# Reading the interface of a minibinder against an SCP2 domain

The starting design is a 68-residue minibinder that lays two helices against an SCP2 domain-containing protein from Bacillales.

Starting design: DLDLDAIGRAFRREFYAFLANVRNDDSLSRAEQERHMDKGRRSYAGFLRVIPRAQREQRARRARRALQ

Target: MKKTTEVSVQELFAEVERLMNEDPAPYQELDVVYQFELKGEEEGTYQLKLSQGKARVKDQPIEEADCRLQMKVTDFKKLITGQLKGTTAFMLGKLKVKGNIGLALKLDQLLEYYAVD

Folding the sequences together gives this model.
Amino acid sequence: MKKTTEVSVQELFAEVERLMNEDPAPYQELDVVYQFELKGEEEGTYQLKLSQGKARVKDQPIEEADCRLQMKVTDFKKLITGQLKGTTAFMLGKLKVKGNIGLALKLDQLLEYYAVD
Amino acid sequence: DLDLDAIGRAFRREFYAFLANVRNDDSLSRAEQERHMDKGRRSYAGFLRVIPRAQREQRARRARRALQ
């Protein structure tokens, strides 16, 4: 918990990117762009592209996104480290989803698999 | 690409699990439990309204790929 809040958004994205590239099997079939629109301190817009068994993170919106996720940085850090389920965040209004919501649910499953410690 | 029917069934299971977890959370007052469950019900209703759009978008994307 404390260590997670001390880690930057960029560091967490880098770790998720590394984990996903180590083991692409859970997303091997996907060809999607997720966009994270994070609010609060360290706010920013990031894209996670999953395509051809590779994960690539960008810190700006360079592609059209299939699924946009809006949430606070503090909630994002809990999400990426497995401390908050995406479905719980969605139901409590901490996560807003625009675009293909089925892809958002798939992302929740992927983040549980790749949870950053 | 995605099995949206399976994803919908999984989300329904997560919704009911969410309701049960809130109801059994002793750290929440009864009023807090009701607020969280009500928010969850509204969010789930929203999910149900948008899932047909997701199905249409997936079909359209699949059709575009088939033309390439």
């Amino acid at each position: 918990m404390k260590k997670t809040t001390e880690v930057s958004v960029q560091e967490l994205f880098a770790e998720v990117e590394r984990l996903m590239n180590e083991d692409p099997a859970p997303y091997q079939e996907l060809d999607v762009v997720y966009q994270f629109e994070l609010k609060g301190e360290e706010e920013g817009t990031y894209q996670l592209k999953l395509s051809q068994g590779k994960a690539r993170v960008k810190d700006q919106p360079i592609e059209e996104a299939d699924c946009r996720l809006q949430m606070k940085v503090t909630d994002f850090k809990k999400l990426i480290t497995g401390q908050l389920k995406g479905t719980t965040a969605f139901m409590l209004g901490k996560l807003k989803v625009k675009g293909n919501i089925g892809l958002a649910l798939k992302l929740d499953q992927l983040l549980e698999y790749y949870a950053v410690d | 690409d995605l099995d949206l029917d399976a994803i919908g069934r999984a989300f329904r299971r997560e919704f009911y699990a969410f309701l049960a977890n809130v109801r059994n959370d002793d750290s929440l007052s009864r009023a807090e439990q009701e607020r969280h469950m009500d928010k969850g019900r509204r969010s789930y209703a929203g999910f149900l309204r948008v899932i047909p759009r997701a199905q249409r978008e997936q079909r359209a994307r699949r059709a575009r790929r088939a033309l390439q």

Every structure and binding outcome here is computed rather than measured.

On the binder's first helix, F11, F15 and F18 gather around target M91, while E14 forms a salt bridge with target K85. On the second, H36 and K39 flank target L92, and G40 and S43 hydrogen-bond to the target backbone. Binder L2, I7, F47 and V50 cover a mostly nonpolar stretch from target I101 to L105.

Each trial makes substitutions in the template, the best design so far, which is initially the starting design.

## Around target M91 and L92

Is the F15V/R61F version a better binder than the template? No, it is predicted to be poorer. Binder F15 rests on target M91, and binder R61 only grazes target N100. Valine may be too short to replace the ring, but the variant cannot be placed reliably on the target, and neither substitution is tested alone.

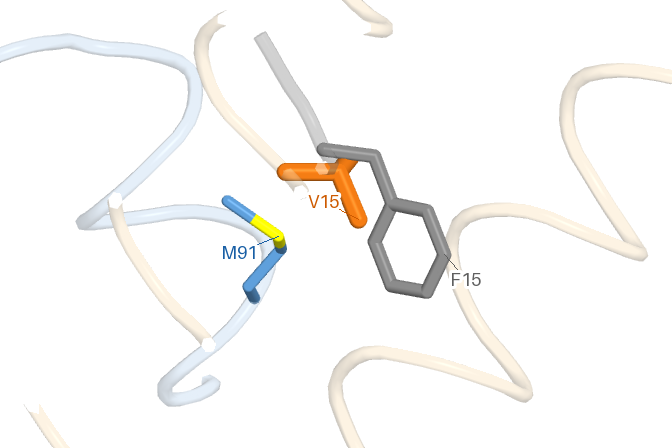
F15V beside target M91, with the old side chain gray, the new one orange and the target residue blue. Each close-up shows one of several predicted models, with close polar atoms joined by dashes; a bond that most other predictions lack is treated as absent in the text.

How does H36L/G40W affect binding? Predicted binding is impaired. In the template, H36 leans on target L92 and G40 makes a backbone-to-backbone hydrogen bond with target M91. No dependable complex emerges for the variant. Glycine lets backbones approach closely, so tryptophan plausibly obstructs that approach, though H36L may contribute.

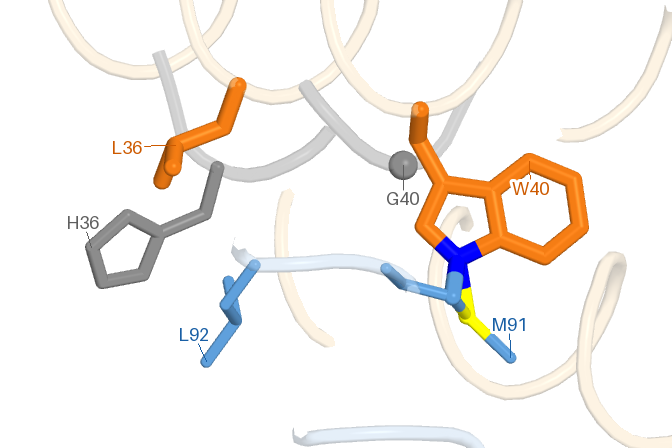
G40W and H36L with target M91 and L92.

Would swapping in L4V/F18M be an upgrade? No, it is a predicted downgrade. Binder L4 has no lasting contact, whereas F18 spans target T88, M91 and L92. The new contacts are uncertain, but trading that broad ring for a narrow, flexible chain seems the likelier cause.

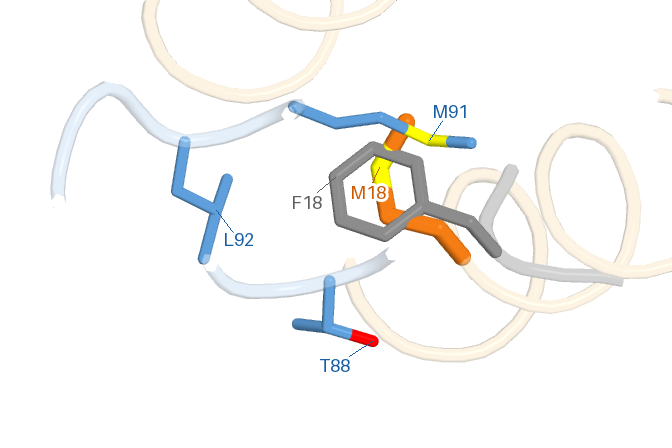
F18M with target T88, M91 and L92.

Does K39I make a better binder? No, it is modelled as a poorer one. Binder K39 lies against target L92, and the isoleucine variant has no convincing placement. A nonpolar neighbour evidently does not guarantee that a nonpolar substitution helps. Perhaps the position needs lysine's flexible stem or its polar tip.

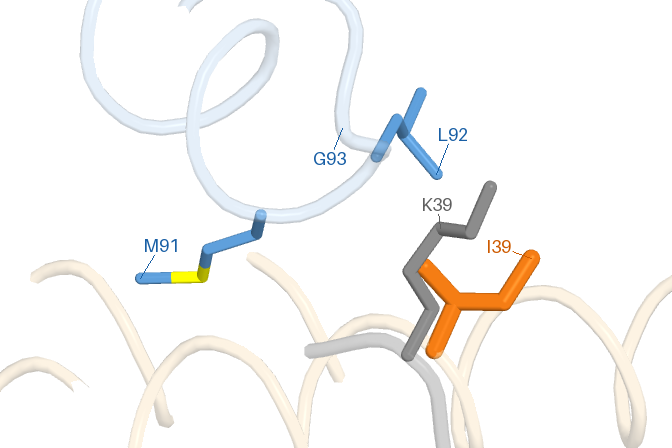
K39I with target M91, L92 and G93.

What does F18I/R61Q do to binding? It is predicted to impair it. The substitutions remove the ring covering target T88, M91 and L92 and the arginine brushing target N100, leaving the binding geometry unresolved. Compact, branched isoleucine probably covers the patch less well than phenylalanine, although its effect is not isolated.

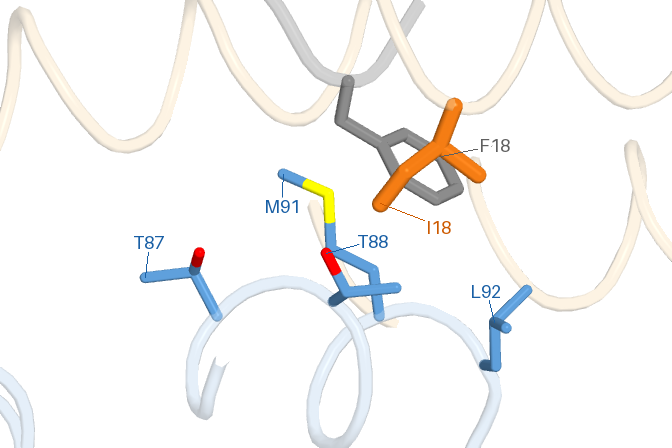
F18I with target T87, T88, M91 and L92.

## Target K85 and the exposed backbone

Suppose E14T/R61M is swapped in: is that an upgrade? No, it is a computed downgrade. Binder E14 pairs with target K85 and touches target T87, while binder R61 hardly engages. The variant has no trustworthy bound structure, but short, neutral threonine cannot form a salt bridge, which may explain the loss.

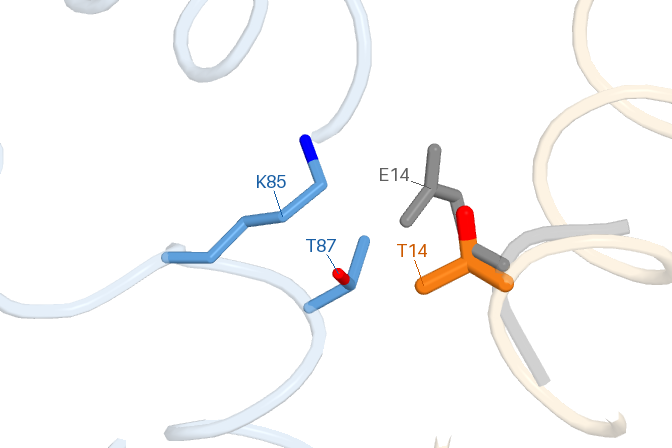
E14T with target K85 and T87.

Is S43L/R61S a better binder than the template? No, it is expected to be poorer. Binder S43 nestles against target F90 and M91 and hydrogen-bonds to their backbone. Leucine is larger and lacks a hydroxyl, making it a stronger suspect than the change at peripheral R61. Where the variant would sit is unclear.

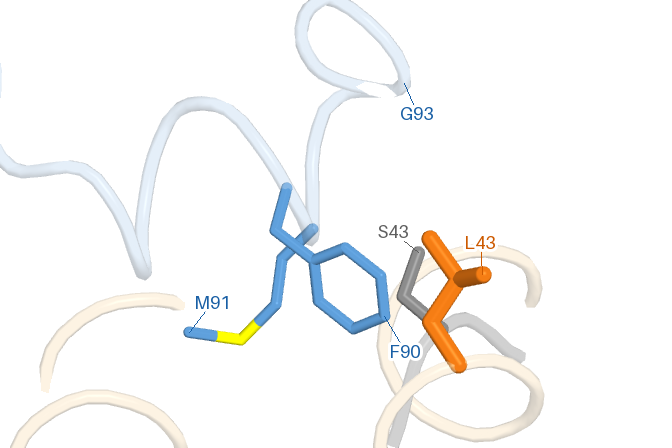
S43L with target F90, M91 and G93.

How does binding respond to K39Q/A54Q? It is predicted to improve, and this variant becomes the template. Binder Q39 keeps the contact with target L92. Where A54 only skimmed target N100, Q54 lies against it and hydrogen-bonds to the backbone of target G99 and I101. An amide long enough to reach those groups is an attractive explanation, but the credit belongs to the pair.

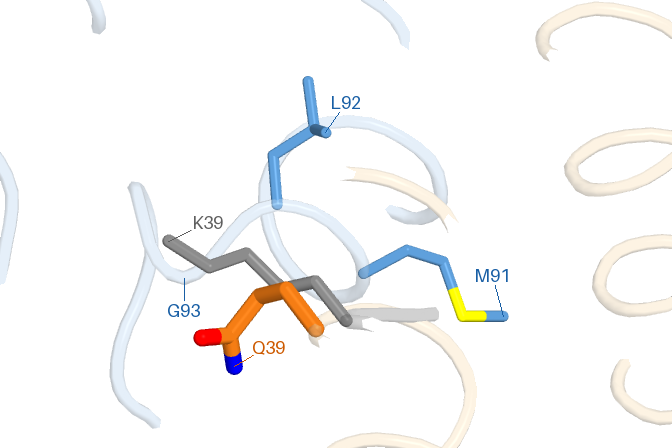
K39Q with target M91, L92 and G93.

## The nonpolar face from target M91 to L105

Would I7R/F18I be an upgrade? No, it is a large predicted downgrade. Binder I7 meets target L105, and binder F18 covers target T88, M91 and L92. The variant finds no reliable fit. Putting a charge beside leucine and shrinking the ring could weaken separate parts of the interface at once.

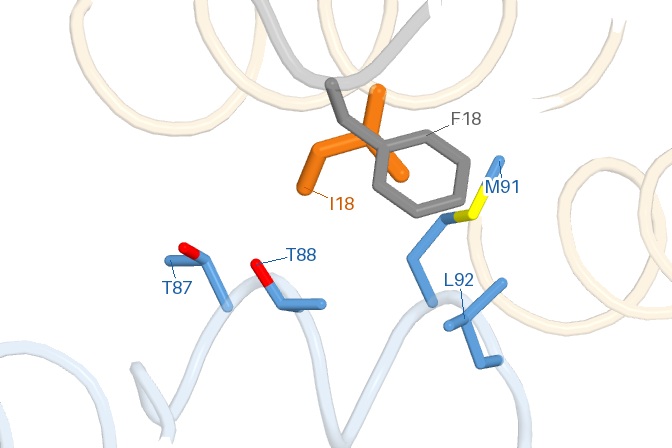
F18I with target T87, T88, M91 and L92.

Does F15W/F18N give a better binder? No, it is predicted to be far poorer. Both template phenylalanines touch target M91, and F18 also reaches target T88 and L92. The new arrangement is uncertain: tryptophan may crowd the methionine, while small, polar asparagine seems ill suited to a largely nonpolar patch.

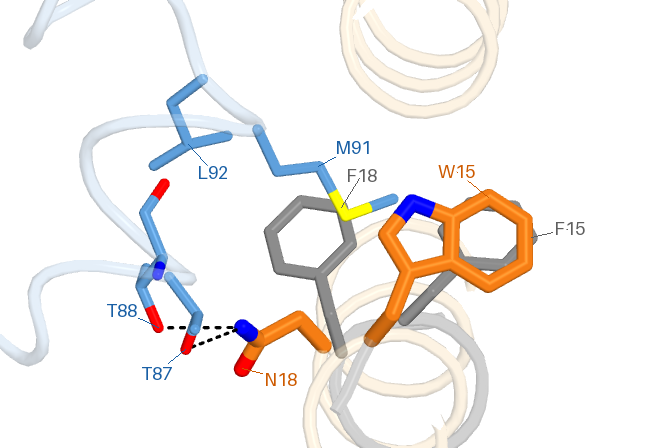
F18N and F15W with target T87, T88, M91 and L92.

What is the effect of Q39W? Predicted binding is severely impaired. Binder Q39 sits against target L92, but with tryptophan no credible complex is found. Together with K39I, this suggests that the position prefers a flexible, unbranched, polar-tipped side chain to a hydrophobic one.

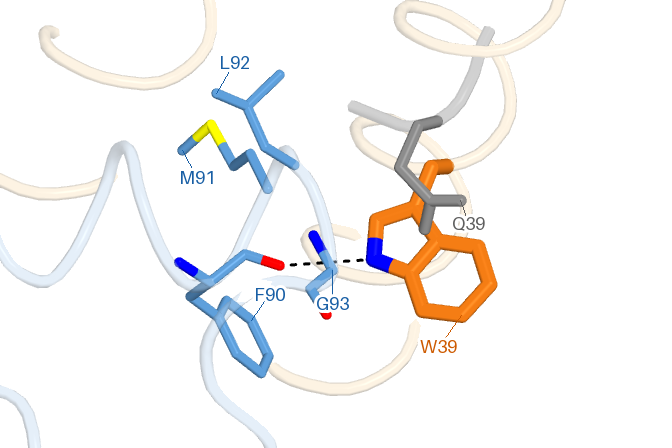
Q39W with target F90, M91, L92 and G93.

Suppose F11M is swapped in: is that an upgrade? Yes, it is a large predicted upgrade, and it joins the template. Binder F11 touches target T87, F90, M91 and L105, whereas M11 here touches only target M91. Binder F47 also loses contact with target L105. These contacts do not explain the gain, though flexible methionine may fit more comfortably than a rigid ring.

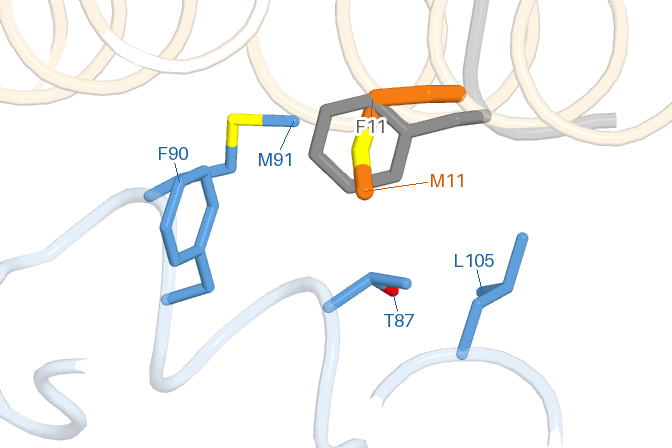
F11M with target T87, F90, M91 and L105.

## Along the two binder helices

Is the N21D version a better binder? No, the two are predicted to be on par, so the template keeps N21. Neither asparagine nor aspartate makes a persistent contact, and the added charge is presumably too far from the target to matter.

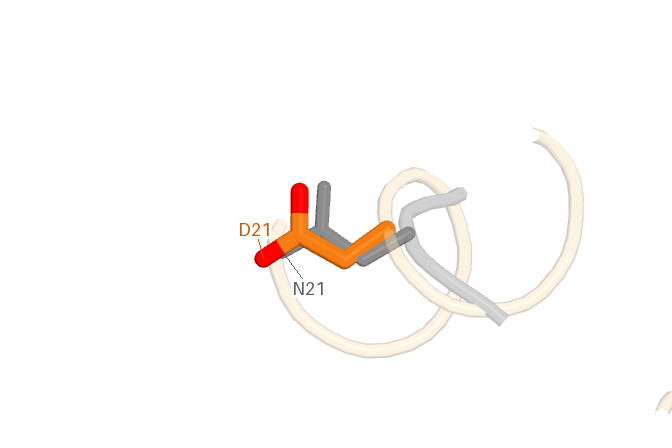
N21D, with no target residue close enough to be drawn.

How does Q39F/G40V affect binding? It is greatly impaired in the prediction. In the template, Q39 contacts target L92 and G93, and G40 bonds to the backbone of target M91. The variant cannot be positioned with confidence. Either substitution could be responsible, since the result echoes both the hydrophobic replacements at binder position 39 and the earlier pair containing G40W.

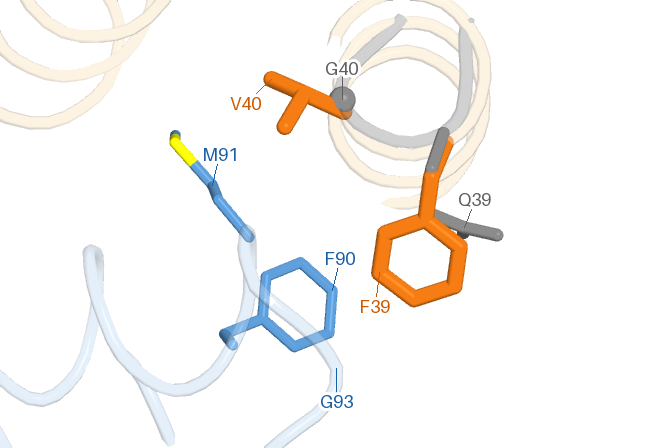
Q39F and G40V with target F90, M91 and G93, the old binder laid onto the new pose.

Would A10V/I51L be an upgrade? Yes, it is a predicted upgrade, and both substitutions enter the template. Binder A10 scarcely reaches target L105, while V10 settles against it. Binder I51 brushes target I101, and L51 has no regular contact. Valine's extra methyl groups may fill a gap beside the target leucine, but the trial does not separate the two changes.

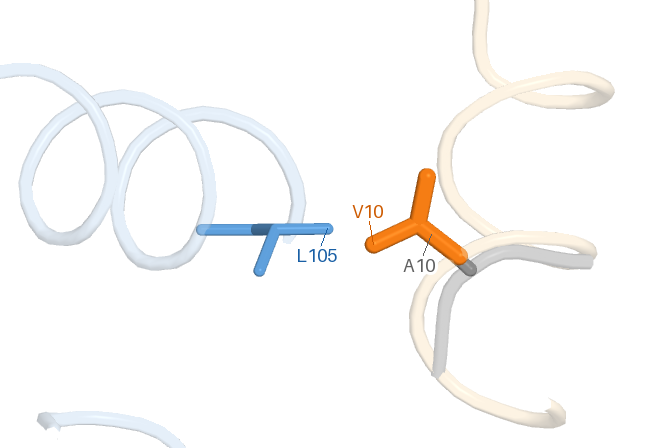
A10V with target L105.

Is E14G/F15M a better binder than the template? No, it is computed to be far poorer. Binder G14 merely grazes target M91, giving up the salt bridge to target K85 and the hydrogen bond and packing with target T87. Binder M15 still touches target M91, and binder Y44 now joins it. The lost polar contacts seem the likeliest cost, and glycine may also loosen the helix, though F15M cannot be cleared.

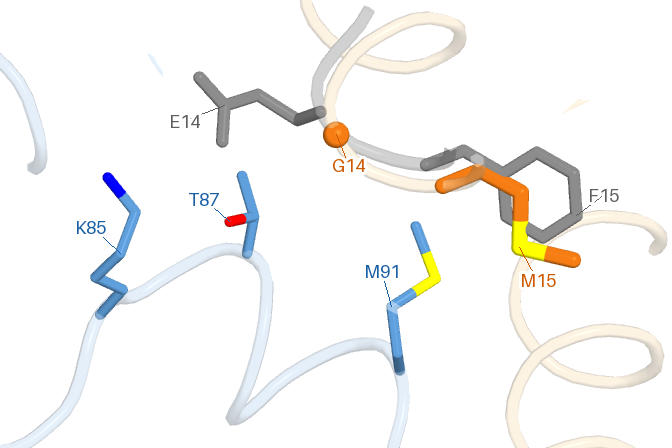
E14G and F15M with target K85, T87 and M91.

## Target I101 and the neighbouring patches

What does F18M/F47Y do to binding? It sharply impairs predicted binding. Binder M18 keeps target M91 and L92 but misses T88, while binder Y47 touches target F90 and I101 as phenylalanine did. Elsewhere, binder Y44 gains target M91, but binder L2 leaves target L103, and target I101 loses both its contact with V50 and its hydrogen bond with Q54. Such scattered changes suggest that the binder shifts, through either substitution or both.

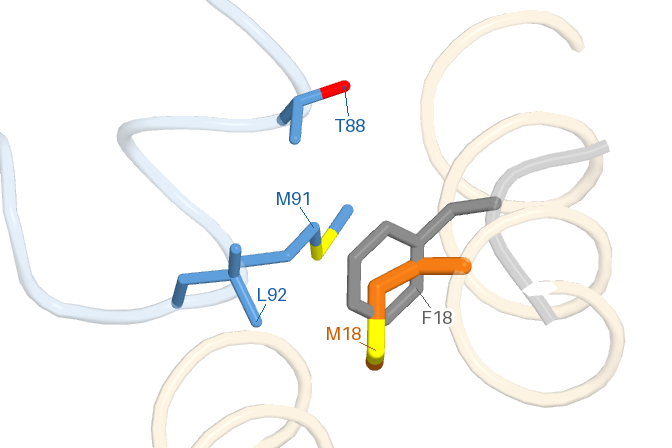
F18M with target T88, M91 and L92.

Would swapping in V10F/V50A be an upgrade? No, the prediction is more of a wash, and the template stays. Binder F10 reaches target T87 as well as L105, but binder A50 only just meets target I101. Binder L2 and I7 lose target L103 and G102 respectively, and binder Q54 loses its bond to target I101. The ring's added coverage may roughly offset these losses.

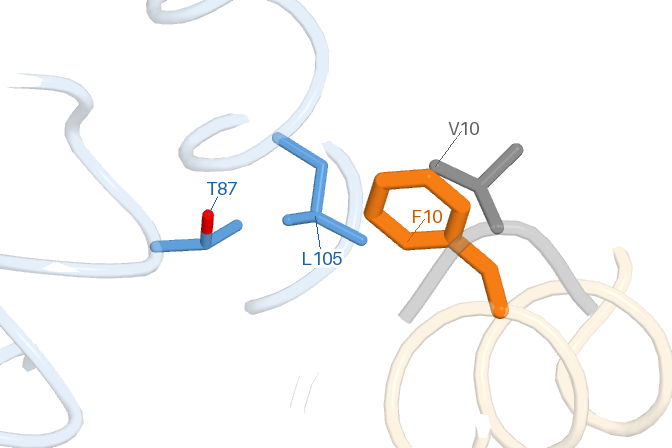
V10F with target T87 and L105.

Does I7F/Q54Y make a better binder? No, it is predicted to be poorer. Binder F7 keeps target G102 and L105 and adds I101. Binder Y54 still touches target I101 but lacks glutamine's backbone hydrogen bonds. Meanwhile binder L2 moves from target L103 to L105, and binder V10 and V50 lose their contacts. Aromatic bulk apparently fails to repay the lost bonds and disturbed packing.

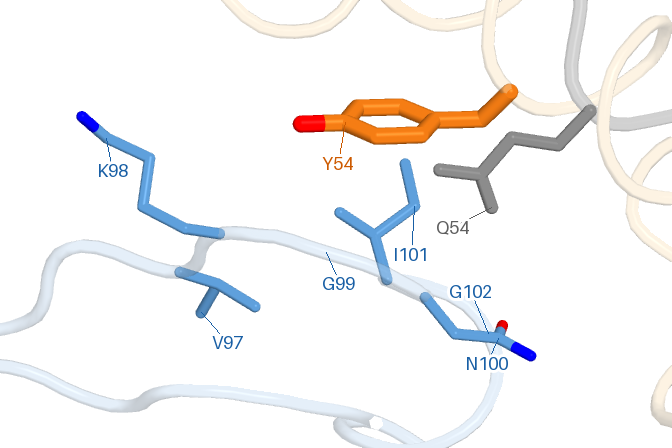
Q54Y with the target stretch from V97 to G102.

## What this target wants from a binder

The best design in the series carries A10V/F11M/K39Q/I51L/A54Q. It is predicted to bind far better than the start, and its interface is modelled with confidence.

Final design: DLDLDAIGRVMRREFYAFLANVRNDDSLSRAEQERHMDQGRRSYAGFLRVLPRQQREQRARRARRALQ

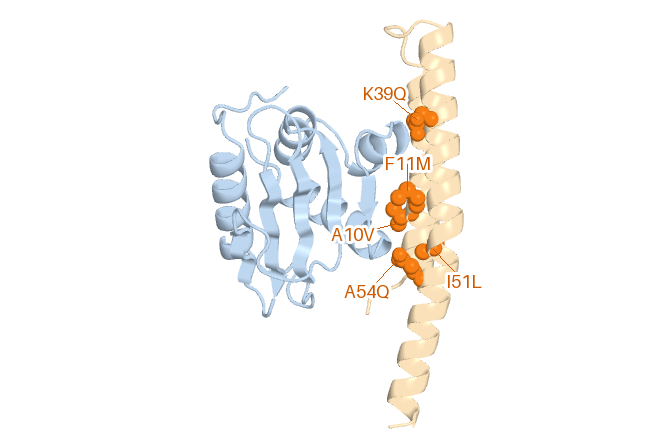
The final complex, with the target pale blue, the binder pale orange and side chains that differ from the start as orange spheres.

The predictions favor a close nonpolar fit around target M91 and L92, with phenylalanine at binder positions 15 and 18. Every variant replacing F18 fares worse, although each carries another substitution. Binder I7, V10 and M11 meet target L105 in the final model, while binder F47 and V50 cover target I101. Methionine in place of phenylalanine at position 11 is the only gain traced to a single substitution.

They also favor specific polar partners: acidic E14 for target K85 and T87, tiny G40 and hydroxyl-bearing S43 for the backbone around target M91, and the Q54 amide for the backbone of target G99 and I101. Binder position 39 suits flexible, polar glutamine or lysine.

The predictions argue most directly against hydrophobic residues at binder position 39. Paired substitutions also caution against bulk at 40 or 43, arginine at 7, and removing the hydrogen-bonding groups at 14 or 54. A side chain that touches more of this target does not necessarily improve predicted binding.